# Nanobody recognition of a Methanothrix helix-turn-helix domain protein

Target, a helix-turn-helix domain protein from Methanothrix: MSSDKKAETRWWDGAVGHRYALEVLQHPLRRRMLILIANGIKETDQIAMKLGLAAPLAEYHLQMLEKALVIEQAEGGWGITPTGELYLEHVEAKR

Starting nanobody, numbered sequentially along its chain: QVQLVESGGGPVEAGGSLRLSCAASGRTDSISDMAWFRQAPGKEREFLSVLNWRSGFTSIADSVKGRFTMSRDPAKITVYLQMNGLKPEDTAVYYCAATLDNSDSDSDNYEDLYDWGQGTQVTVSS

Predicted complex (target, then binder):
């Protein structure tokens, strides 16, 4: 698992990376997830329950957010990254 | 809005296979992901699979993992659901759905974010 992540291109660094994070956050469910995680909802099951999602659908969206480096896995579940905090203002403003 | 047209449903014997297709038209340049759901009579709609349009990455529900596979043809703006080892309990109307970039809804129901096809009937006989 971790070795596969190291083999991936880091195309989202710099201008390309900002475009990728913005593309991922154009999806309304992922914006709602980012807000939940920023507010301290850490567990996949809790995120799925709050959004009414089947677990594999929630996992899909969380994987997209993780690939965009806006969330990360940590002890206790999902957490927002500094990159994710940067985009949080844009996410909330899209209301 | 995108318009979605499913095809490939029909009767099939248990153990058989079907491939469903869903062709998208309209504002297809804004598609974020496409998904398959199904609804058996008297049951709630069940999520089956989702595909990220730009990357091709897919996820599939545990209930059909190993039997169903989702794929795409970007040139035709079409997604497929390959269904193998079909069982009578797979009998349902199968729906294609798509989410567009920056769609918004006031509803708490995430399904309101999707554009939906009309569905195609799959009937698996014993």
């Amino acid at each position: 698992m971790s070795s596969d992540k190291k083999a991936e291109t880091r195309w989202w660094d710099g201008a390309v990376g900002h475009r990728y994070a913005l593309e991922v956050l154009q999806h309304p469910l992922r914006r709602r997830m980012l807000i939940l995680i920023a507010n301290g909802i850490k567990e996949t099951d809790q995120i799925a329950m709050k959004l009414g999602l089947a677990a594999p659908l929630a996992e899909y969206h969380l994987q997209m957010l993780e690939k965009a480096l806006v969330i990360e896995q940590a002890e206790g579940g999902w957490g927002i990254t500094p990159t994710g905090e940067l985009y949080l203002e844009h996410v909330e403003a899209k209301r | 809005q995108v318009q979605l047209v499913e095809s490939g449903g029909g009767p099939v014997e248990a153990g058989g296979s079907l491939r469903l297709s869903c062709a998208a038209s309209g504002r297809t340049d804004s598609i974020s992901d496409m998904a398959w759901f199904r609804q058996a009579p008297g049951k709630e709609r069940e999520f089956l699979s989702v595909l990220n349009w730009r990357s091709g990455f897919t996820s599939i529900a545990d209930s059909v993992k190993g039997r169903f596979t989702m794929s795409r043809d970007p040139a035709k703006i079409t997604v497929y659901l390959q269904m193998n080892g079909l069982k009578p309990e797979d009998t349902a109307v199968y729906y294609c759905a798509a989410t567009l970039d920056n769609s918004d809804s006031d509803s708490d129901n995430y399904e309101d974010l999707y554009d939906w096809g009309q569905g195609t009937q799959v009937t698996v006989s014993s």

All structures and binding effects described here are computed predictions, not measurements.

## 1. S32R/D33T/T99L/Y114H

The S32R/D33T/T99L/Y114H mutant is predicted to bind much worse than the starting nanobody, which remains the incumbent. Originally, binder D33 in CDR1 hydrogen-bonds to target H27 and lies against target Y60, while binder T99 in CDR3 also meets H27. The mutant cannot be placed reliably on the target, so the responsible substitution is unknown.

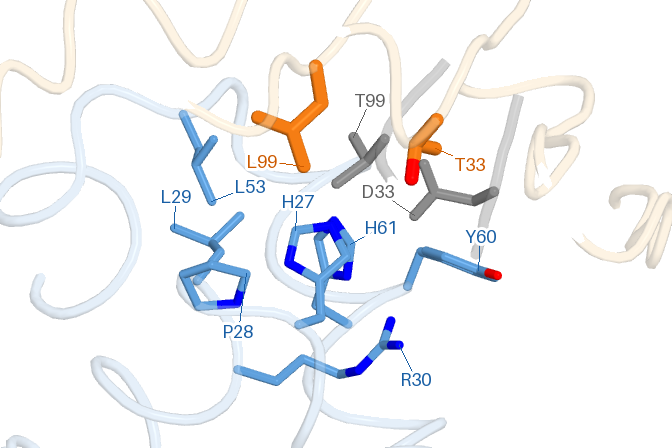
D33T and T99L near target H27 and Y60, with old side chains gray, new ones orange and target residues blue. Here and below, any dashes link polar atoms that lie close in one sampled model; only those that persist from model to model count as bonds in the text.

## 2. T99P/S103Y

T99P/S103Y, in CDR3, is predicted to be strongly deleterious. Proline keeps the contact with target H27, and tyrosine reaches target Q26 and bonds through its backbone to target R31. Binder N102, however, loses its packing and backbone-to-backbone hydrogen bond with Q26, suggesting a disturbed loop.

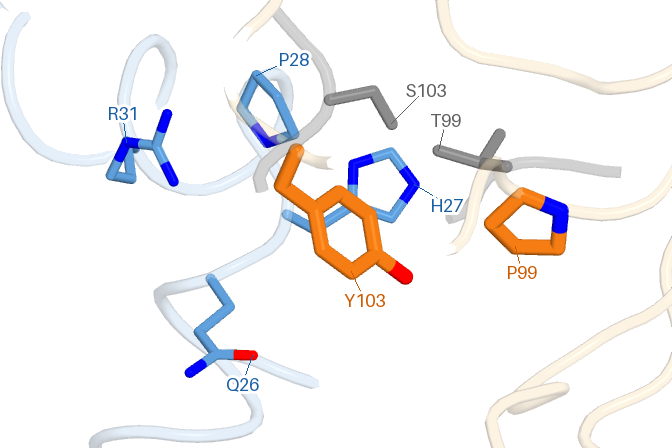
S103Y and T99P with target Q26, H27, P28 and R31.

## 3. T58Q/D104E

T58Q/D104E is predicted to bind better and becomes the incumbent. Binder Q58 in CDR2 only grazes target Y60, and E104 gives up the aspartate's faint contacts with target P28 and R31. Binder N52 and S105 also lose hydrogen bonds, so the contacts do not explain the gain.

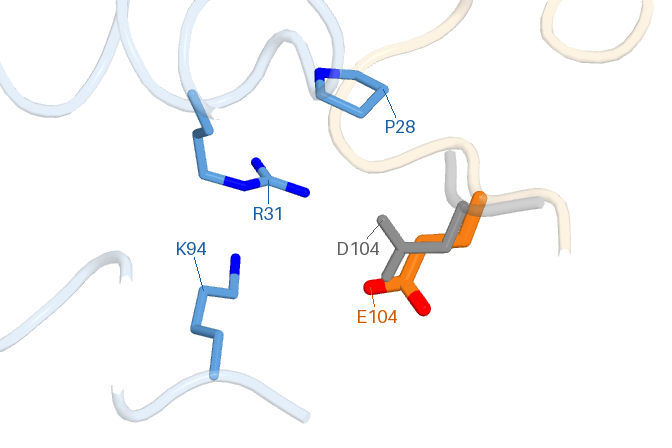
D104E near target P28, R31 and K94.

## 4. T99P

T99P alone is predicted to be beneficial and is carried forward. Proline rests on target H27 as threonine did. Binder D33 trades its hydrogen bond to H27 for packing, and the backbone of binder S105 bonds again to target R32. The ring may help by restraining the base of CDR3, and the result casts suspicion on S103Y in mutant 2.

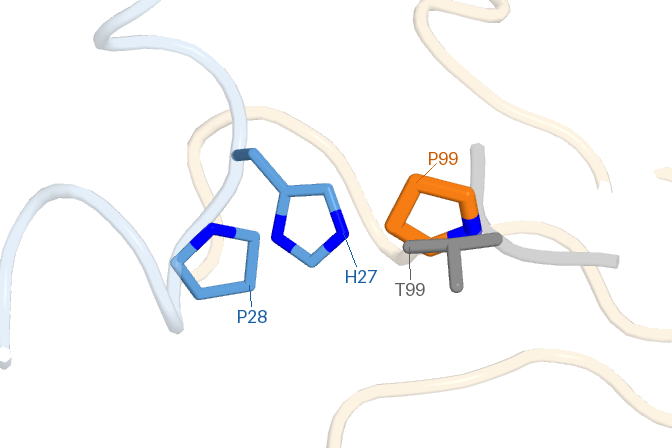
T99P beside target H27 and P28.

## 5. S103Y

Added to the new incumbent, S103Y is predicted to bind worse. Binder S103 sits against target P28 and bonds through its backbone to target R31, whereas tyrosine merely brushes R31. Binder D101 and N102 also let go of target Q26. The bulky ring probably prevents this stretch from lying close to the target.

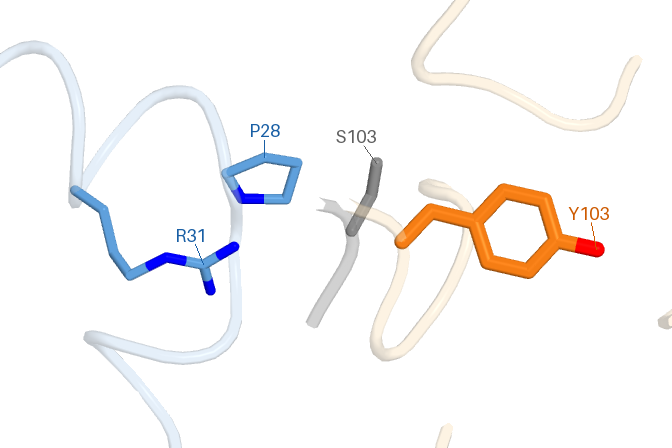
S103Y beside target P28 and R31.

## 6. S30R/S103Y

S30R/S103Y is predicted to be highly deleterious. Binder R30 in CDR1 finds no stable partner, where serine lightly touched target Q26. Y103 retains the backbone bond to target R31 but leaves target P28, and binder N102 loses its bond to Q26, as in every tyrosine mutant at 103 so far.

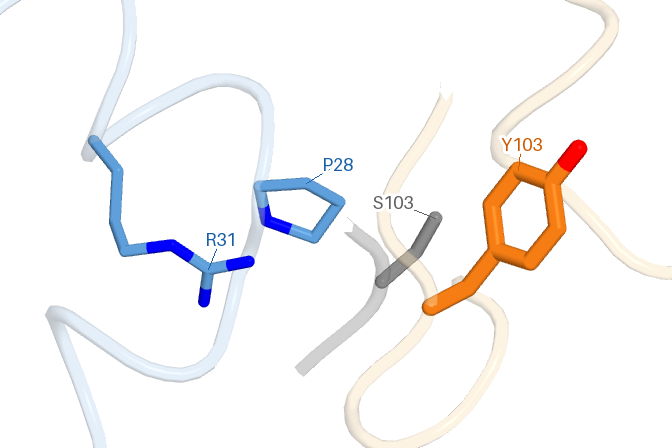
S103Y with target P28 and R31.

## 7. Q58V

The single substitution Q58V is predicted to bind far worse. Valine loses only a glancing contact with target Y60, but binder N52 loses both its backbone bond to Y60 and its packing on target M64. Position 58 may therefore act indirectly, through the shape of CDR2.

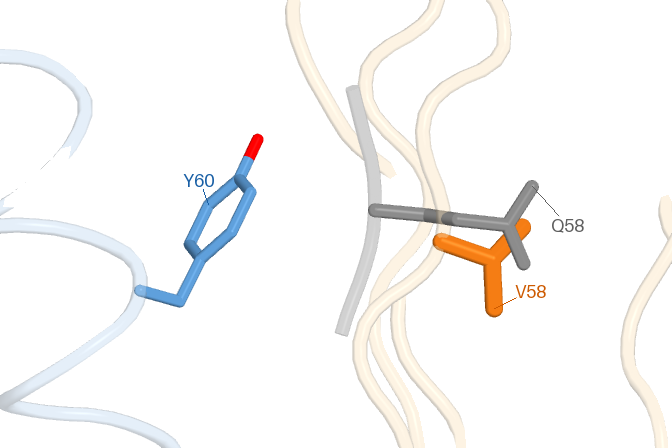
Q58V near target Y60.

## 8. Y110F

Y110F, which removes a hydroxyl from CDR3, is predicted to be deleterious. Phenylalanine still covers target G52 and L53 but no longer meets target L29, and binder D101 and N102 lose target Q26. The hydroxyl may help position the loop, although it has no evident hydrogen bond to the target.

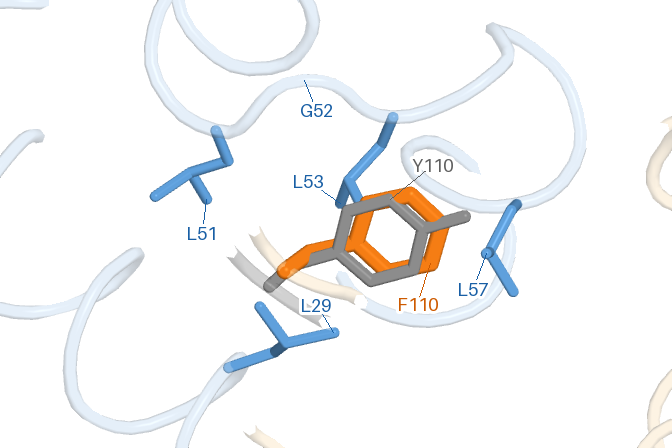
Y110F among target L29, L51, G52, L53 and L57.

## 9. N52F/F57Y/L113W/Y114I

Much worse binding is predicted for N52F/F57Y/L113W/Y114I. The nanobody shifts: binder Y57 meets target Y20, abandoning the phenylalanine's site on target Y60, Q63, M64 and K67, and binder F52 lacks the backbone bond to Y60. Binder F47 and V50 leave target L57. The added bulk seems to displace a good fit, though no single substitution can be blamed.

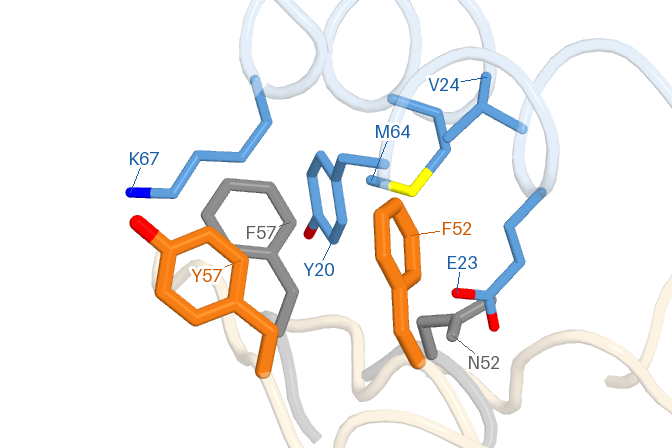
N52F and F57Y near target Y20, M64 and K67, with the old binder laid onto the new pose.

## 10. S32H/N52M/D101T/E104G

S32H/N52M/D101T/E104G is also predicted to bind much worse. In a shifted pose, binder H32 hydrogen-bonds to target E23, and binder M52 reaches target Y20, M64 and K67. These gains apparently cannot repay the loss of target Y60 by binder residues 52 and 57, or the weaker contact with target Q26 at binder 101.

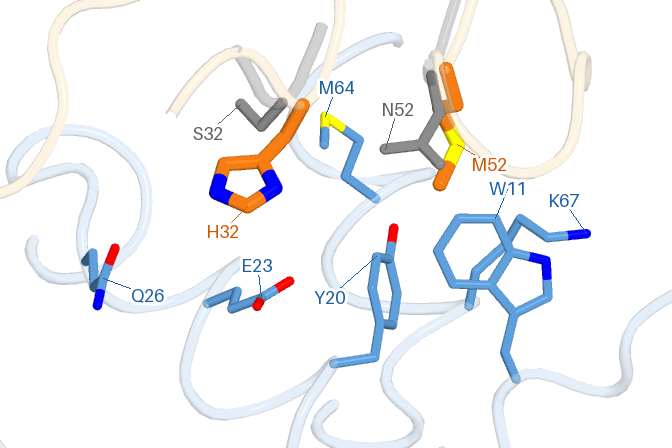
N52M and S32H near target Y20, E23 and M64, with the old binder laid onto the new pose.

## 11. S59H

S59H, in CDR2, is predicted to bind worse. Histidine keeps the serine's contact with target Y60 and adds target E59, but binder N102 stops packing against target Q26. The local contacts offer no clear explanation, though a small residue may fit more easily beside Y60.

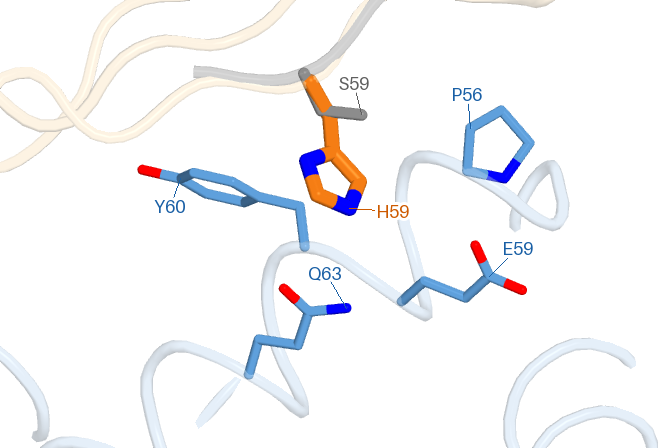
S59H with target P56, E59, Y60 and Q63.

## 12. N52G/R54N/L100P/N102G

The prediction for N52G/R54N/L100P/N102G is strongly deleterious. Binder G52 keeps the backbone bond to target Y60 but loses target M64, and R54N removes a salt bridge to target E23. In CDR3, P100 settles against target P28, while G102 bonds to target R31 instead of Q26. Any of these changes could contribute.

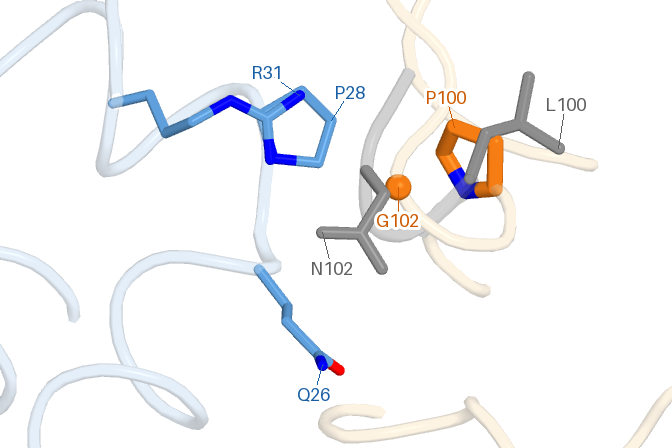
N102G and L100P with target Q26, P28 and R31.

## 13. L100P/D101G/N102G/D108L

L100P/D101G/N102G/D108L is predicted to bind far worse. Neither glycine holds the target, where binder D101 and N102 both engaged target Q26, and binder L108 only skims target R32, K50 and L51. A proline followed by two flexible glycines may reshape this part of CDR3.

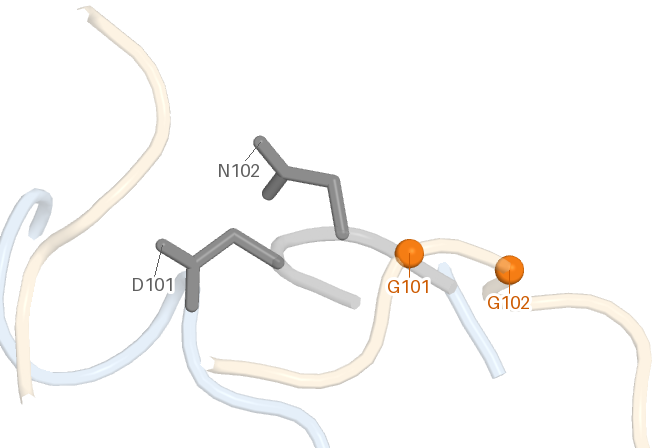
N102G and D101G, with the old binder laid onto the new pose and no target residue close enough to draw.

## 14. P99V/Y110R

P99V/Y110R is predicted to be deleterious. Binder V99 keeps target H27 and adds P28. Binder R110 bonds to the backbone of target L51, but leaves target G52 and L53 and brings positive charge near target R32, which binder S105 and L113 release. Repulsion is a plausible cause, as is losing the proline.

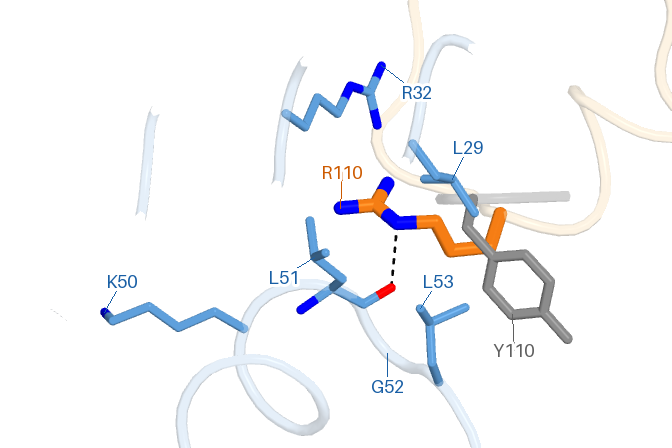
Y110R near target L29, R32, L51 and L53.

## 15. L51I/N52Y/S59N/Y114P

L51I/N52Y/S59N/Y114P is predicted to bind much worse. No dependable pose emerges, so new contacts cannot be assigned. In the incumbent, binder N52 and S59 both engage target Y60, and enlarging them may crowd that site. Proline at 114 could also distort CDR3.

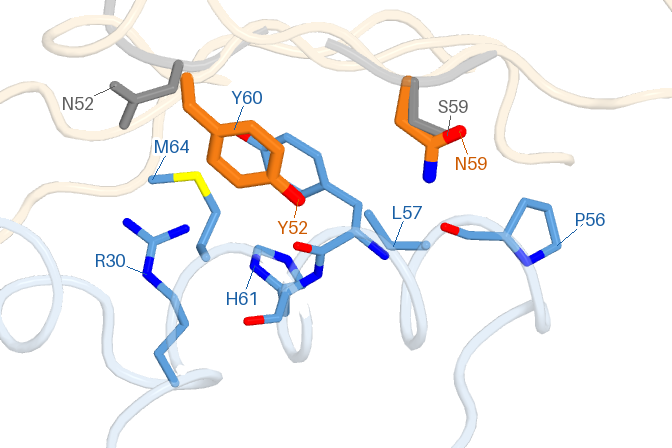
N52Y and S59N near target Y60 and M64, with the mutant laid onto the incumbent's pose.

## 16. D101L/N102G/S107A/E111L

D101L/N102G/S107A/E111L is predicted to bind better and replaces the incumbent. Binder L101 extends the aspartate's contact with target Q26 to H27. G102 and A107 preserve their bonds to target Q26 and R32, which use the binder's backbone and so can survive smaller side chains. L111 has no lasting target contact, while binder Y110 regains target L57. Leucine's nonpolar surface at 101 may help, but its effect is not isolated.

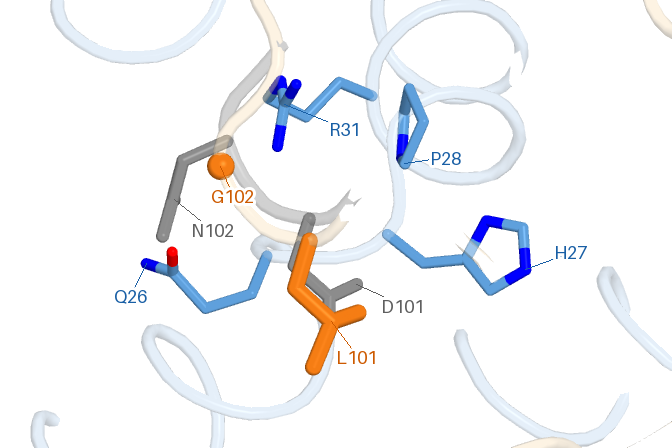
D101L and N102G with target Q26, H27, P28 and R31.

## 17. F57W/P99S/E104Y/Y110T

F57W/P99S/E104Y/Y110T is predicted to be strongly deleterious. Binder W57 retains the phenylalanine's partners, S99 hydrogen-bonds to target H27, and Y104 meets target R31 and K94. Binder T110 bonds to the backbone of target L51 but leaves target L29, G52 and L57. Losing aromatic coverage, along with the proline's restraint, may outweigh the new contacts.

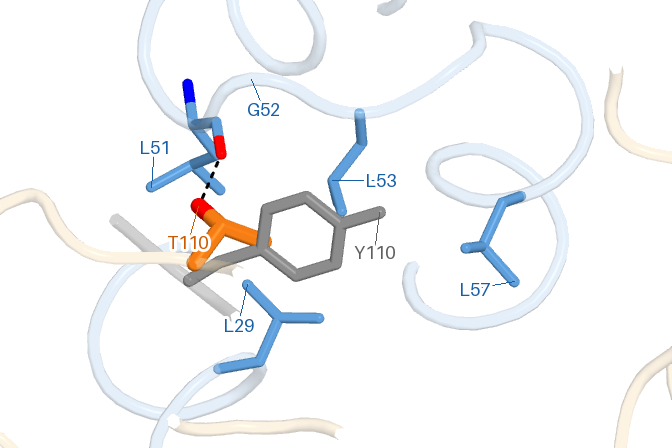
Y110T among target L29, L51, G52, L53 and L57.

## What the predictions favor

The best design is mutant 16, which carries T58Q/T99P/D101L/N102G/D104E/S107A/E111L and is predicted to bind far better than the start, with a confidently modelled interface.

Final nanobody: QVQLVESGGGPVEAGGSLRLSCAASGRTDSISDMAWFRQAPGKEREFLSVLNWRSGFQSIADSVKGRFTMSRDPAKITVYLQMNGLKPEDTAVYYCAAPLLGSESDADNYLDLYDWGQGTQVTVSS

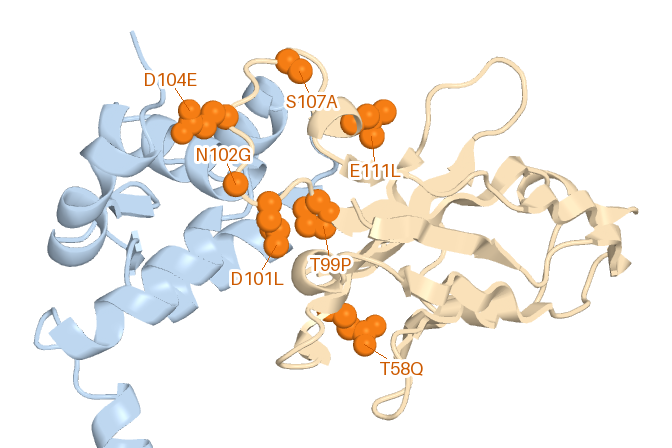
The final complex, with the target pale blue, the binder pale orange and side chains that differ from the start as orange spheres.

On the target helix spanning P56 to K67, the predictions favor nonpolar packing around L57, Y60 and M64, supplied by binder F47, V50 and F57. Compact polar residues suit binder 52 and 59, which hydrogen-bond to target Y60 and the backbone of P56. Glutamine is preferred to valine at binder 58. Binder D33 packs on target H27 and Y60 and offers a negative charge to target R30.

From target Q26 to R32, they favor a closely fitting CDR3. Binder P99 and L101 lie against target H27, while the backbones of small residues at 102, 103, 105 and 107 bond to target Q26, R31 and R32. Binder L113 covers target P28 and L29, and tyrosine is the preferred residue at 110, spanning target L29, G52, L53 and L57.

The predictions disfavor tyrosine at binder 103, histidine at 59 and, less certainly, bulk at 52 or positive charge near target R32. New contacts seldom appear to compensate for loosening the hold on target Q26 or Y60.